Client: The target is 3-hydroxymyristoyl/3-hydroxydecanoyl-(acyl carrier protein) dehydratase from Gammaproteobacteria: MPEPFIVEADAPCVQGHFPGMPVVPGAWVLGKVHAALLARYPDCRVEALKKVKFLAPLLPDQTARISIDDRRWPRVHVSVEHPIEAADTVQILDASFVMSAA

The starting nanobody, numbered sequentially like the target, is: QVQLQESGGGLVQPGGSLRLSCAASGFTGTVLYMSWVRQAPGEGREWVSRILPIFGSIYYADSVKGRFTIARDNVKNTLYLLMDSLKSDDTAVYYCARAVVPGIGSEMTEYWGQGTQVTVSS

The predicted pose of the binder on its target:
Amino acid sequence: MPEPFIVEADAPCVQGHFPGMPVVPGAWVLGKVHAALLARYPDCRVEALKKVKFLAPLLPDQTARISIDDRRWPRVHVSVEHPIEAADTVQILDASFVMSAA
Amino acid sequence: QVQLQESGGGLVQPGGSLRLSCAASGFTGTVLYMSWVRQAPGEGREWVSRILPIFGSIYYADSVKGRFTIARDNVKNTLYLLMDSLKSDDTAVYYCARAVVPGIGSEMTEYWGQGTQVTVSS
């Protein structure tokens, strides 16, 4: 199982896109997931999205962690979570992808 | 009320060109992909082309590569399929589809238009 990645929500793209709106867009979170998949699997690309759920908002400056499960390759399940106190997490996003050779 | 409406189909000679349009209205949330799918008489549906906007990816079926071009206009909220060098095998009803997540607490839902007929006859 690959190690989880930690992705921080950055304020510049949120501040530039949505002044006075403090929520990180779901599209931006998916963009970070895409970057993580390409970094993990540099000879592959995303062919399809099979399932995507937006479970909770991610706020600017909250830390997000991307977990990648590739045990069903080429189907890859990704979870994005925000850690909170007492080792709990808030699930931000769940998605299933189909990967293919680039 | 979400709606996808295809247009631009018609009768064309082999070697000709058509441009299909798919106007979208009433959608909110995050667009995950937009696609064209066709169904020839007596056949199952065949995937033609897909855009994944967040990933910057465009895919074509092998049968249409080099002849068809998918494009979008975000201002008009319209998806296009430019079809060149048409062949009789391209005769089909062409559907557009869009997958979106409407908002927090939601999951991906795929929406379809009613289709537009393309007929390539000699």

Consultant: Nothing here is measured; all structures and effects on binding are computed predictions.

Client: In CDR3, Gly105 makes a backbone hydrogen bond with target Phe54, and Glu107 touches target Lys53. With p.Gly105Ile and p.Glu107Asp, does the binder become less sticky?

Consultant: No, it is predicted to become stickier, and this mutant becomes the working design. Ile105 trades the bond for contact with target Leu55, Ala56 and Pro57, while Asp107 still meets Lys53. Covering that nonpolar loop probably outweighs contacts lost by binder Thr30 and Ile104, though neither mutation is tested alone.

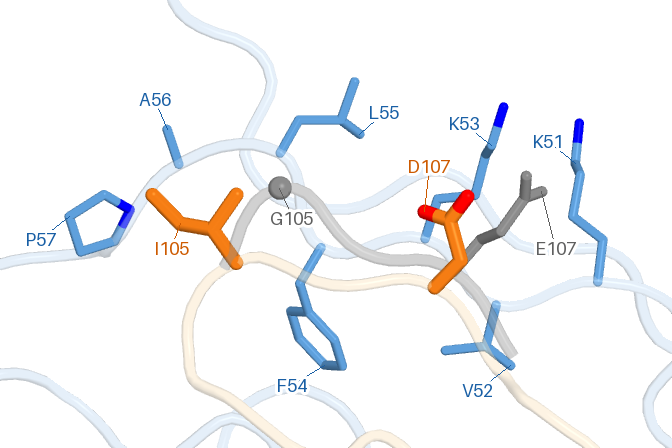
Mutations p.Gly105Ile and p.Glu107Asp beside target Lys53 through Pro57, with old side chains gray, new ones orange and target residues blue. Dashes in these pictures mark polar contacts in a single prediction; the text follows the consensus of the predictions, so the two can differ.

Client: Binder Leu32 touches target Leu49 and Val52; Tyr59 lies along target Arg45 through Glu47, hydrogen bonding to Arg45, Ser100 and the Val46 backbone. Do p.Leu32Phe and p.Tyr59Ile hurt or help?

Consultant: They hurt predicted binding badly. No reliable complex emerges, so I can only infer that phenylalanine crowds the site or tyrosine's bonds are missed.

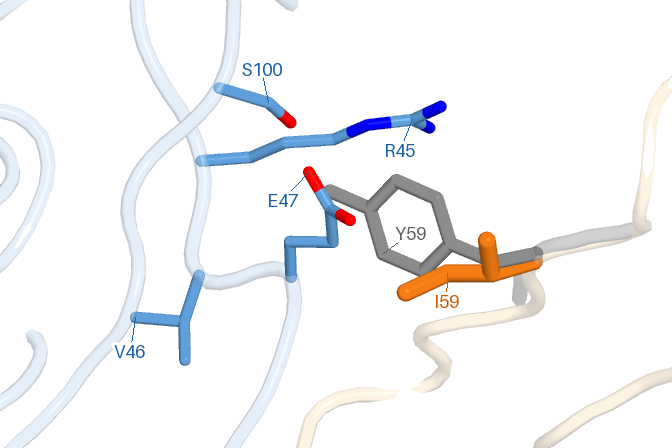
Mutation p.Tyr59Ile, overlaid on the earlier pose, near target Arg45, Val46, Glu47 and Ser100.

Client: Thr30 in CDR1 touches target Ala27, and Asp107 meets target Lys53. Is binding gained or reduced with p.Thr30Ile and p.Asp107Glu?

Consultant: Gained, in the prediction, so the working design takes both. Ile30 reaches target Gly26 and Phe54 as well as Ala27, while the restored Glu107 keeps Lys53. Isoleucine plausibly suits that nonpolar patch better than threonine, although glutamate may contribute.

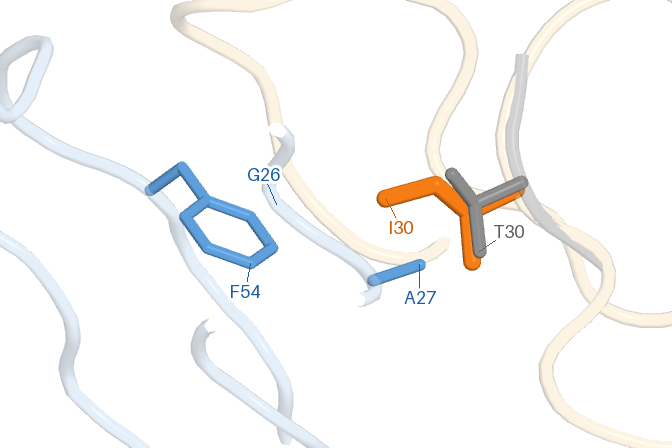
Mutation p.Thr30Ile with target Gly26, Ala27 and Phe54.

Client: Binder Arg50 hydrogen bonds to the backbone of target Glu47. Met108 touches target Leu49, Lys50 and Val52, pairing backbones with Val52. Do p.Arg50Gln and p.Met108Asp make the binder less sticky?

Consultant: Yes, far less by prediction, and its placement becomes uncertain. Glutamine may fall short of the backbone, and aspartate likely brings charge against nonpolar side chains.

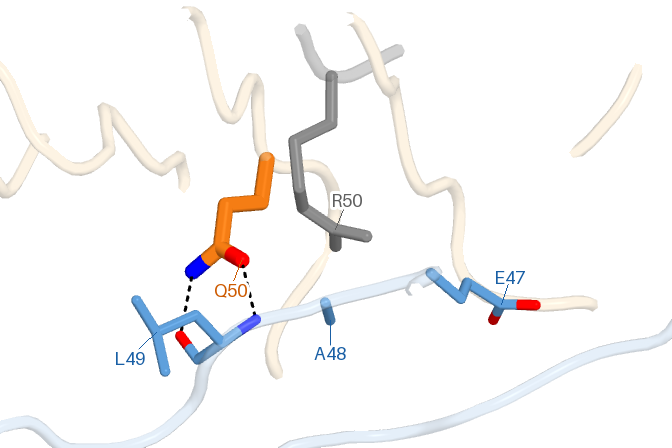
Mutation p.Arg50Gln with target Glu47, Ala48 and Leu49.

Client: Binder Tyr59 bonds to target Arg45, Val46 and Ser100, and Ile105 covers target Leu55 through Pro57. Do p.Tyr59His and p.Ile105Val hurt or help?

Consultant: Neither; modelled binding is about the same, and the working design stays. His59 keeps the Val46 bond and touches Arg45 and Glu47, Val105 keeps Leu55 and Ala56, and binder Leu52 gains Val46. A polar ring and a branched nonpolar residue apparently preserve enough.

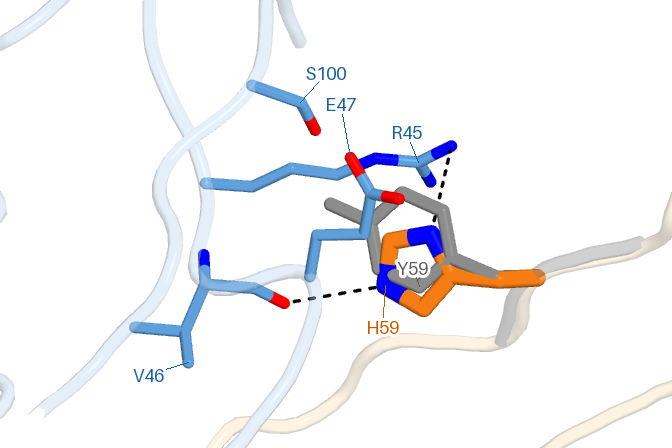
Mutation p.Tyr59His with target Arg45, Val46, Glu47 and Ser100.

Client: Binder Leu32 rests against target Leu49 and Val52, and Val101 against target Val52 and Phe54. Is binding gained or reduced with p.Leu32Trp and p.Val101Ile?

Consultant: Greatly reduced, the predictions say, with no dependable arrangement to inspect. Both side chains grow beside Val52, so crowding is plausible.

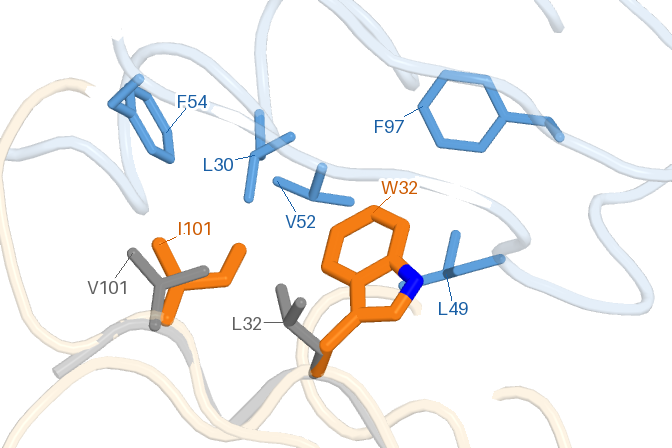
Mutations p.Leu32Trp and p.Val101Ile, overlaid on the earlier pose, near target Leu49, Val52 and Phe54.

Client: Binder Ile105 covers target Leu55 through Pro57, and Glu107 meets target Lys53. With p.Ile105Met and p.Glu107Trp, is the binder less sticky?

Consultant: Yes, it is predicted to be less sticky. Both keep their partners, though binder Ile104 loses Pro57. The contacts explain little; losing negative charge beside lysine, or methionine's flexibility, may matter.

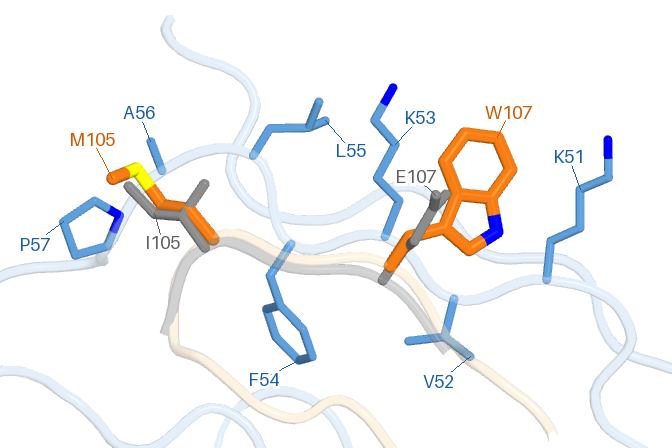
Mutations p.Ile105Met and p.Glu107Trp with target Lys53 through Pro57.

Client: Binder Tyr59 bonds to target Arg45, Val46 and Ser100, while Glu107 touches target Lys53. Do p.Tyr59Lys and p.Glu107Trp hurt or help?

Consultant: They hurt computed binding severely. Lys59 forms a salt bridge with target Glu47 but loses tyrosine's other partners. Trp107 keeps Lys53, and binder Met108 loses target Leu49. The previous mutant carries Trp107 with less damage, suggesting that a salt bridge cannot replace the ring's contacts.

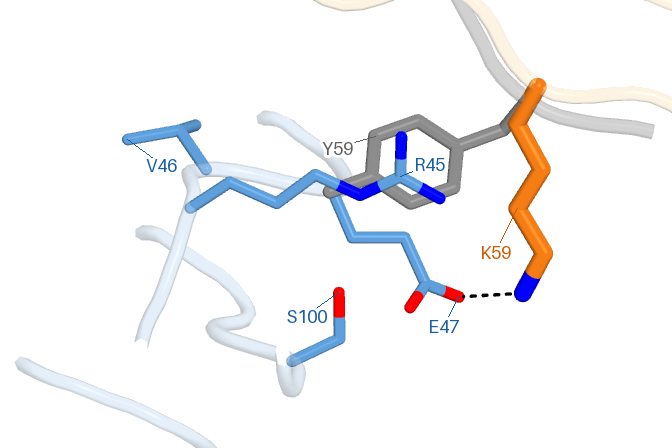
Mutation p.Tyr59Lys with target Arg45, Val46, Glu47 and Ser100.

Client: In CDR2, Phe55 nestles among target His34, Val46, Leu49 and Phe97, and Tyr59 lines target Arg45 through Glu47. Is binding gained or reduced with p.Phe55Lys and p.Tyr59Leu?

Consultant: Predicted binding is sharply reduced, leaving no trustworthy pose. Lysine would put charge in a largely nonpolar pocket, and leucine's side chain cannot hydrogen bond; either could be responsible.

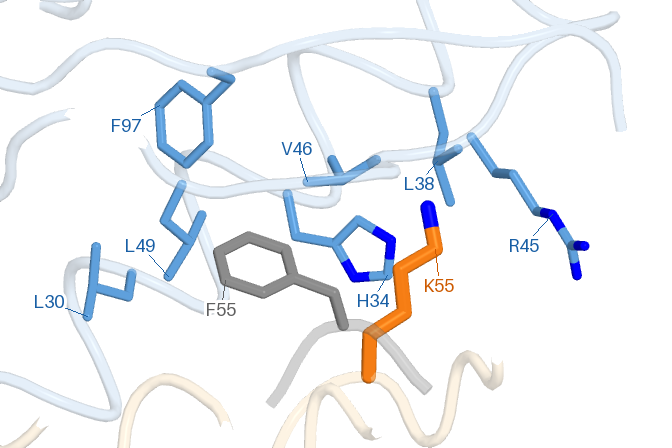
Mutation p.Phe55Lys, overlaid on the earlier pose, near target His34, Val46, Leu49 and Phe97.

Client: Binder Leu52 lies on target Glu47 through Leu49, and Ser106 pairs backbones with target Phe54. Do p.Leu52Gly and p.Ser106Val make the binder less sticky?

Consultant: Yes, much less in the model, which cannot place it reliably. Glycine removes a nonpolar side chain, and branched valine might disturb the backbone pairing.

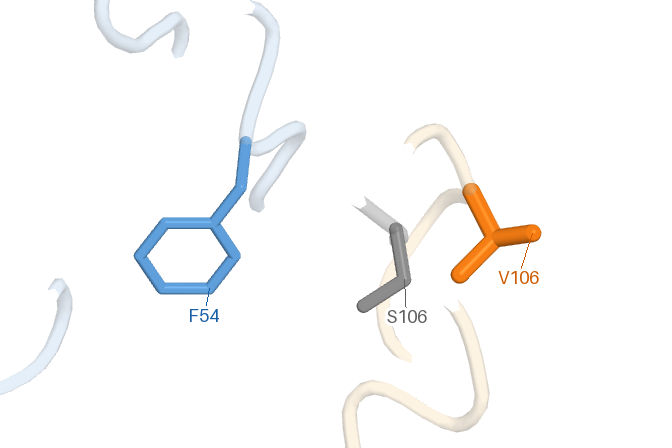
Mutation p.Ser106Val with target Phe54.

Client: Binder Ile54 touches target helix residues Ala27 and Leu30, and Ser106 bonds to target Phe54. Do p.Ile54Phe and p.Ser106Gly hurt or help?

Consultant: They hurt predicted binding. The new ring keeps Ala27 but loses Leu30, while Gly106 retains the backbone bond. The ring may fit the helix poorly, or glycine may loosen CDR3.

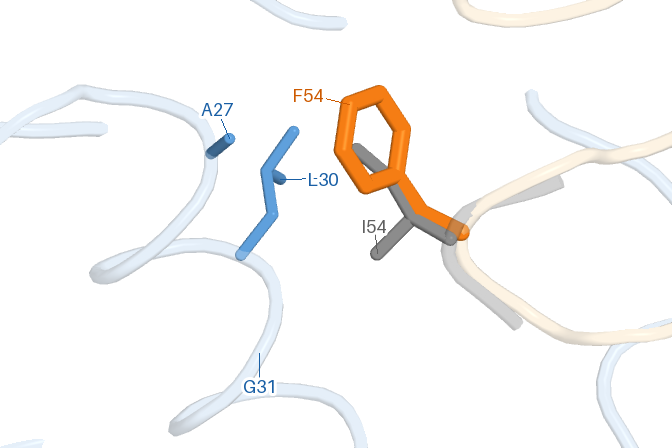
Mutation p.Ile54Phe with target Ala27, Leu30 and Gly31.

Client: Binder Phe55 contacts target His34, Val46, Leu49 and Phe97, and Ile105 covers target Leu55 through Pro57. Is binding gained or reduced with p.Phe55Met and p.Ile105Arg?

Consultant: Heavily reduced, as modelled. Met55 keeps the same neighbours, but Arg105 leaves the loop for a backbone bond with target Phe54. Binder Leu52, Ser57 and Met108 lose contacts, though Ile104 gains target Ala56. Charge probably suits that loop poorly, and methionine may fill the pocket less fully.

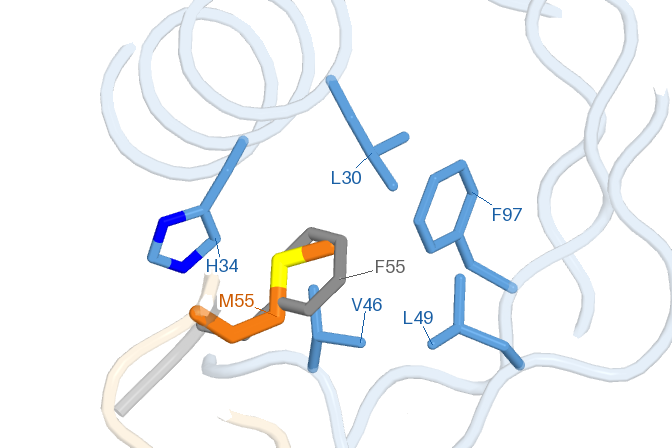
Mutation p.Phe55Met with target His34, Val46, Leu49 and Phe97.

Client: Binder Ile105 covers that same loop, and Ser106 pairs with target Phe54. With p.Ile105Gly and p.Ser106Gly, is the binder less sticky?

Consultant: Yes, it is expected to be far less sticky. Both glycines bond to Phe54's backbone and binder Ile104 gains target Ala56, but Ile105's packing disappears, and binder Leu52 and Ser57 lose contacts. Gly106 does less damage alongside p.Ile54Phe, which suggests that Ile105 matters.

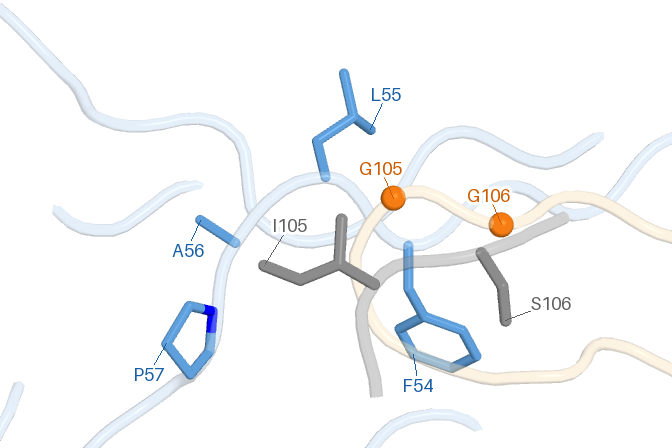
Mutations p.Ile105Gly and p.Ser106Gly with target Phe54 through Pro57.

Client: Binder Val101 touches target Val52 and Phe54, and Ile104 touches target Pro57. Do p.Val101Tyr and p.Ile104Leu hurt or help?

Consultant: They hurt greatly in the prediction. Tyr101 keeps only Phe54, Leu104 switches to target Phe18, and binder Ile30 and Ser57 lose contacts. Tyrosine's bulk may push neighbouring loops out of position, though its effect is not isolated.

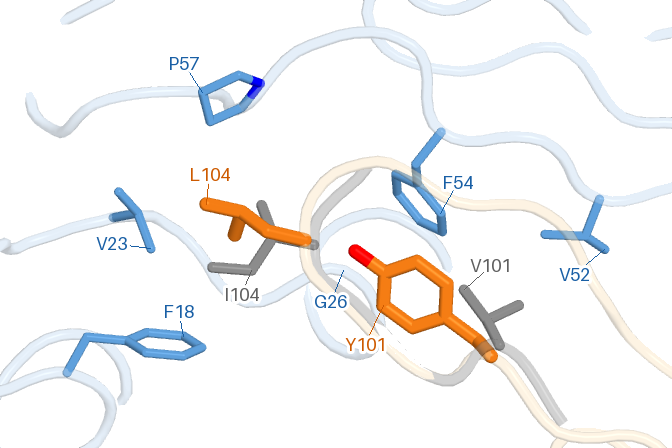
Mutations p.Val101Tyr and p.Ile104Leu with target Phe18, Val52, Phe54 and Pro57.

Client: Binder Glu107 meets target Lys53, and Met108 spans target Leu49, Lys50 and Val52. Is binding gained or reduced with p.Glu107Phe and p.Met108Ile?

Consultant: Computed binding is strongly reduced. Phe107 keeps Lys53; Ile108 keeps Val52 and its backbone bond but exchanges Leu49 and Lys50 for target Lys51. Shorter reach and lost charge could both contribute.

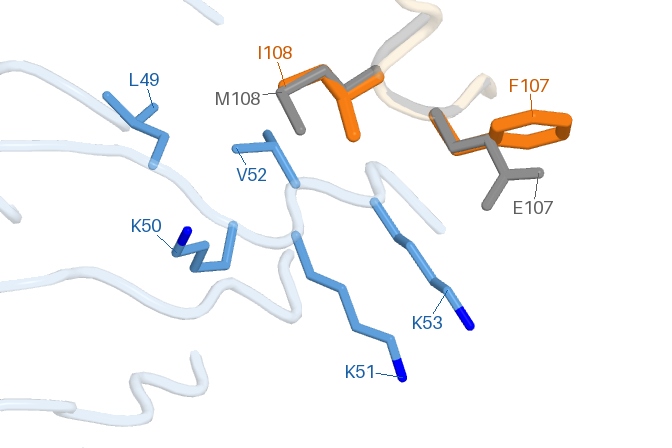
Mutations p.Glu107Phe and p.Met108Ile with target Leu49 through Lys53.

Client: Binder Val101 contacts target Val52 and Phe54, and Met108 reaches target Leu49, Lys50 and Val52. Do p.Val101Leu and p.Met108Val make the binder less sticky?

Consultant: Yes, far less, according to the model. Leu101 keeps its partners, but Val108 holds only Val52, and binder Ile30 loses target Phe54. Methionine's reach again seems important, though leucine may also crowd its neighbours.

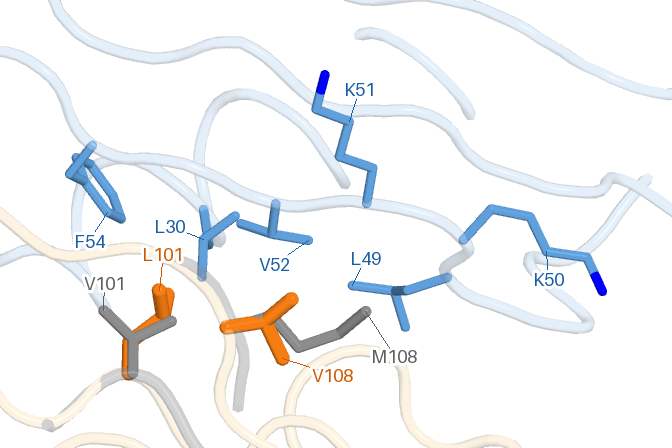
Mutations p.Val101Leu and p.Met108Val with target Leu49, Lys50, Val52 and Phe54.

Client: Which design comes out best overall?

Consultant: The working design carrying p.Thr30Ile and p.Gly105Ile, with Glu107 restored. It is predicted to bind better than the start, with a confidently modelled interface: QVQLQESGGGLVQPGGSLRLSCAASGFTGIVLYMSWVRQAPGEGREWVSRILPIFGSIYYADSVKGRFTIARDNVKNTLYLLMDSLKSDDTAVYYCARAVVPGIISEMTEYWGQGTQVTVSS

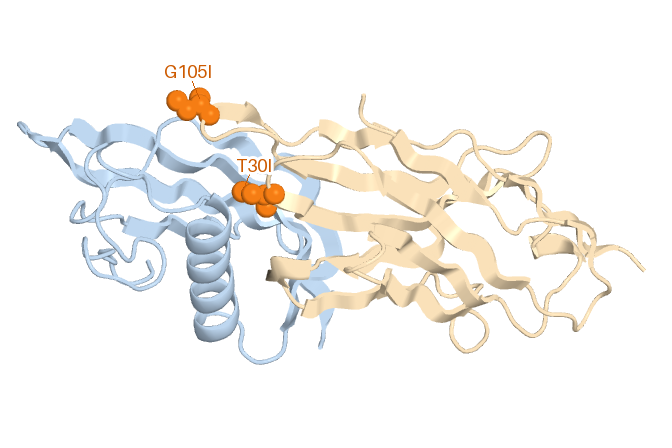
The final complex, with the target pale blue, the binder pale orange and side chains differing from the start as orange spheres.

Client: What does this target want from a binder?

Consultant: The predictions favor closely fitted nonpolar side chains along the target's stretch from Arg45 to Pro57, with backbone pairing from binder residues 106 and 108. On the binder, that means isoleucine at 30, isoleucine or perhaps valine at 105, long unbranched methionine at 108 and phenylalanine at 55, while keeping Leu32, Leu52, Ile54, Val101 and Ile104. For polar contacts, they favor Arg50, a hydrogen-bonding ring such as tyrosine or histidine at 59, and an acidic residue at 107 beside target Lys53.

Because the mutations come in pairs, each preference is an inference. The predictions argue against extra bulk at 32, 54 or 101, charge at 55, 105 or 108, aromatic rings at 107, shorter side chains at 108, and glycine in place of a side chain that rests against the target.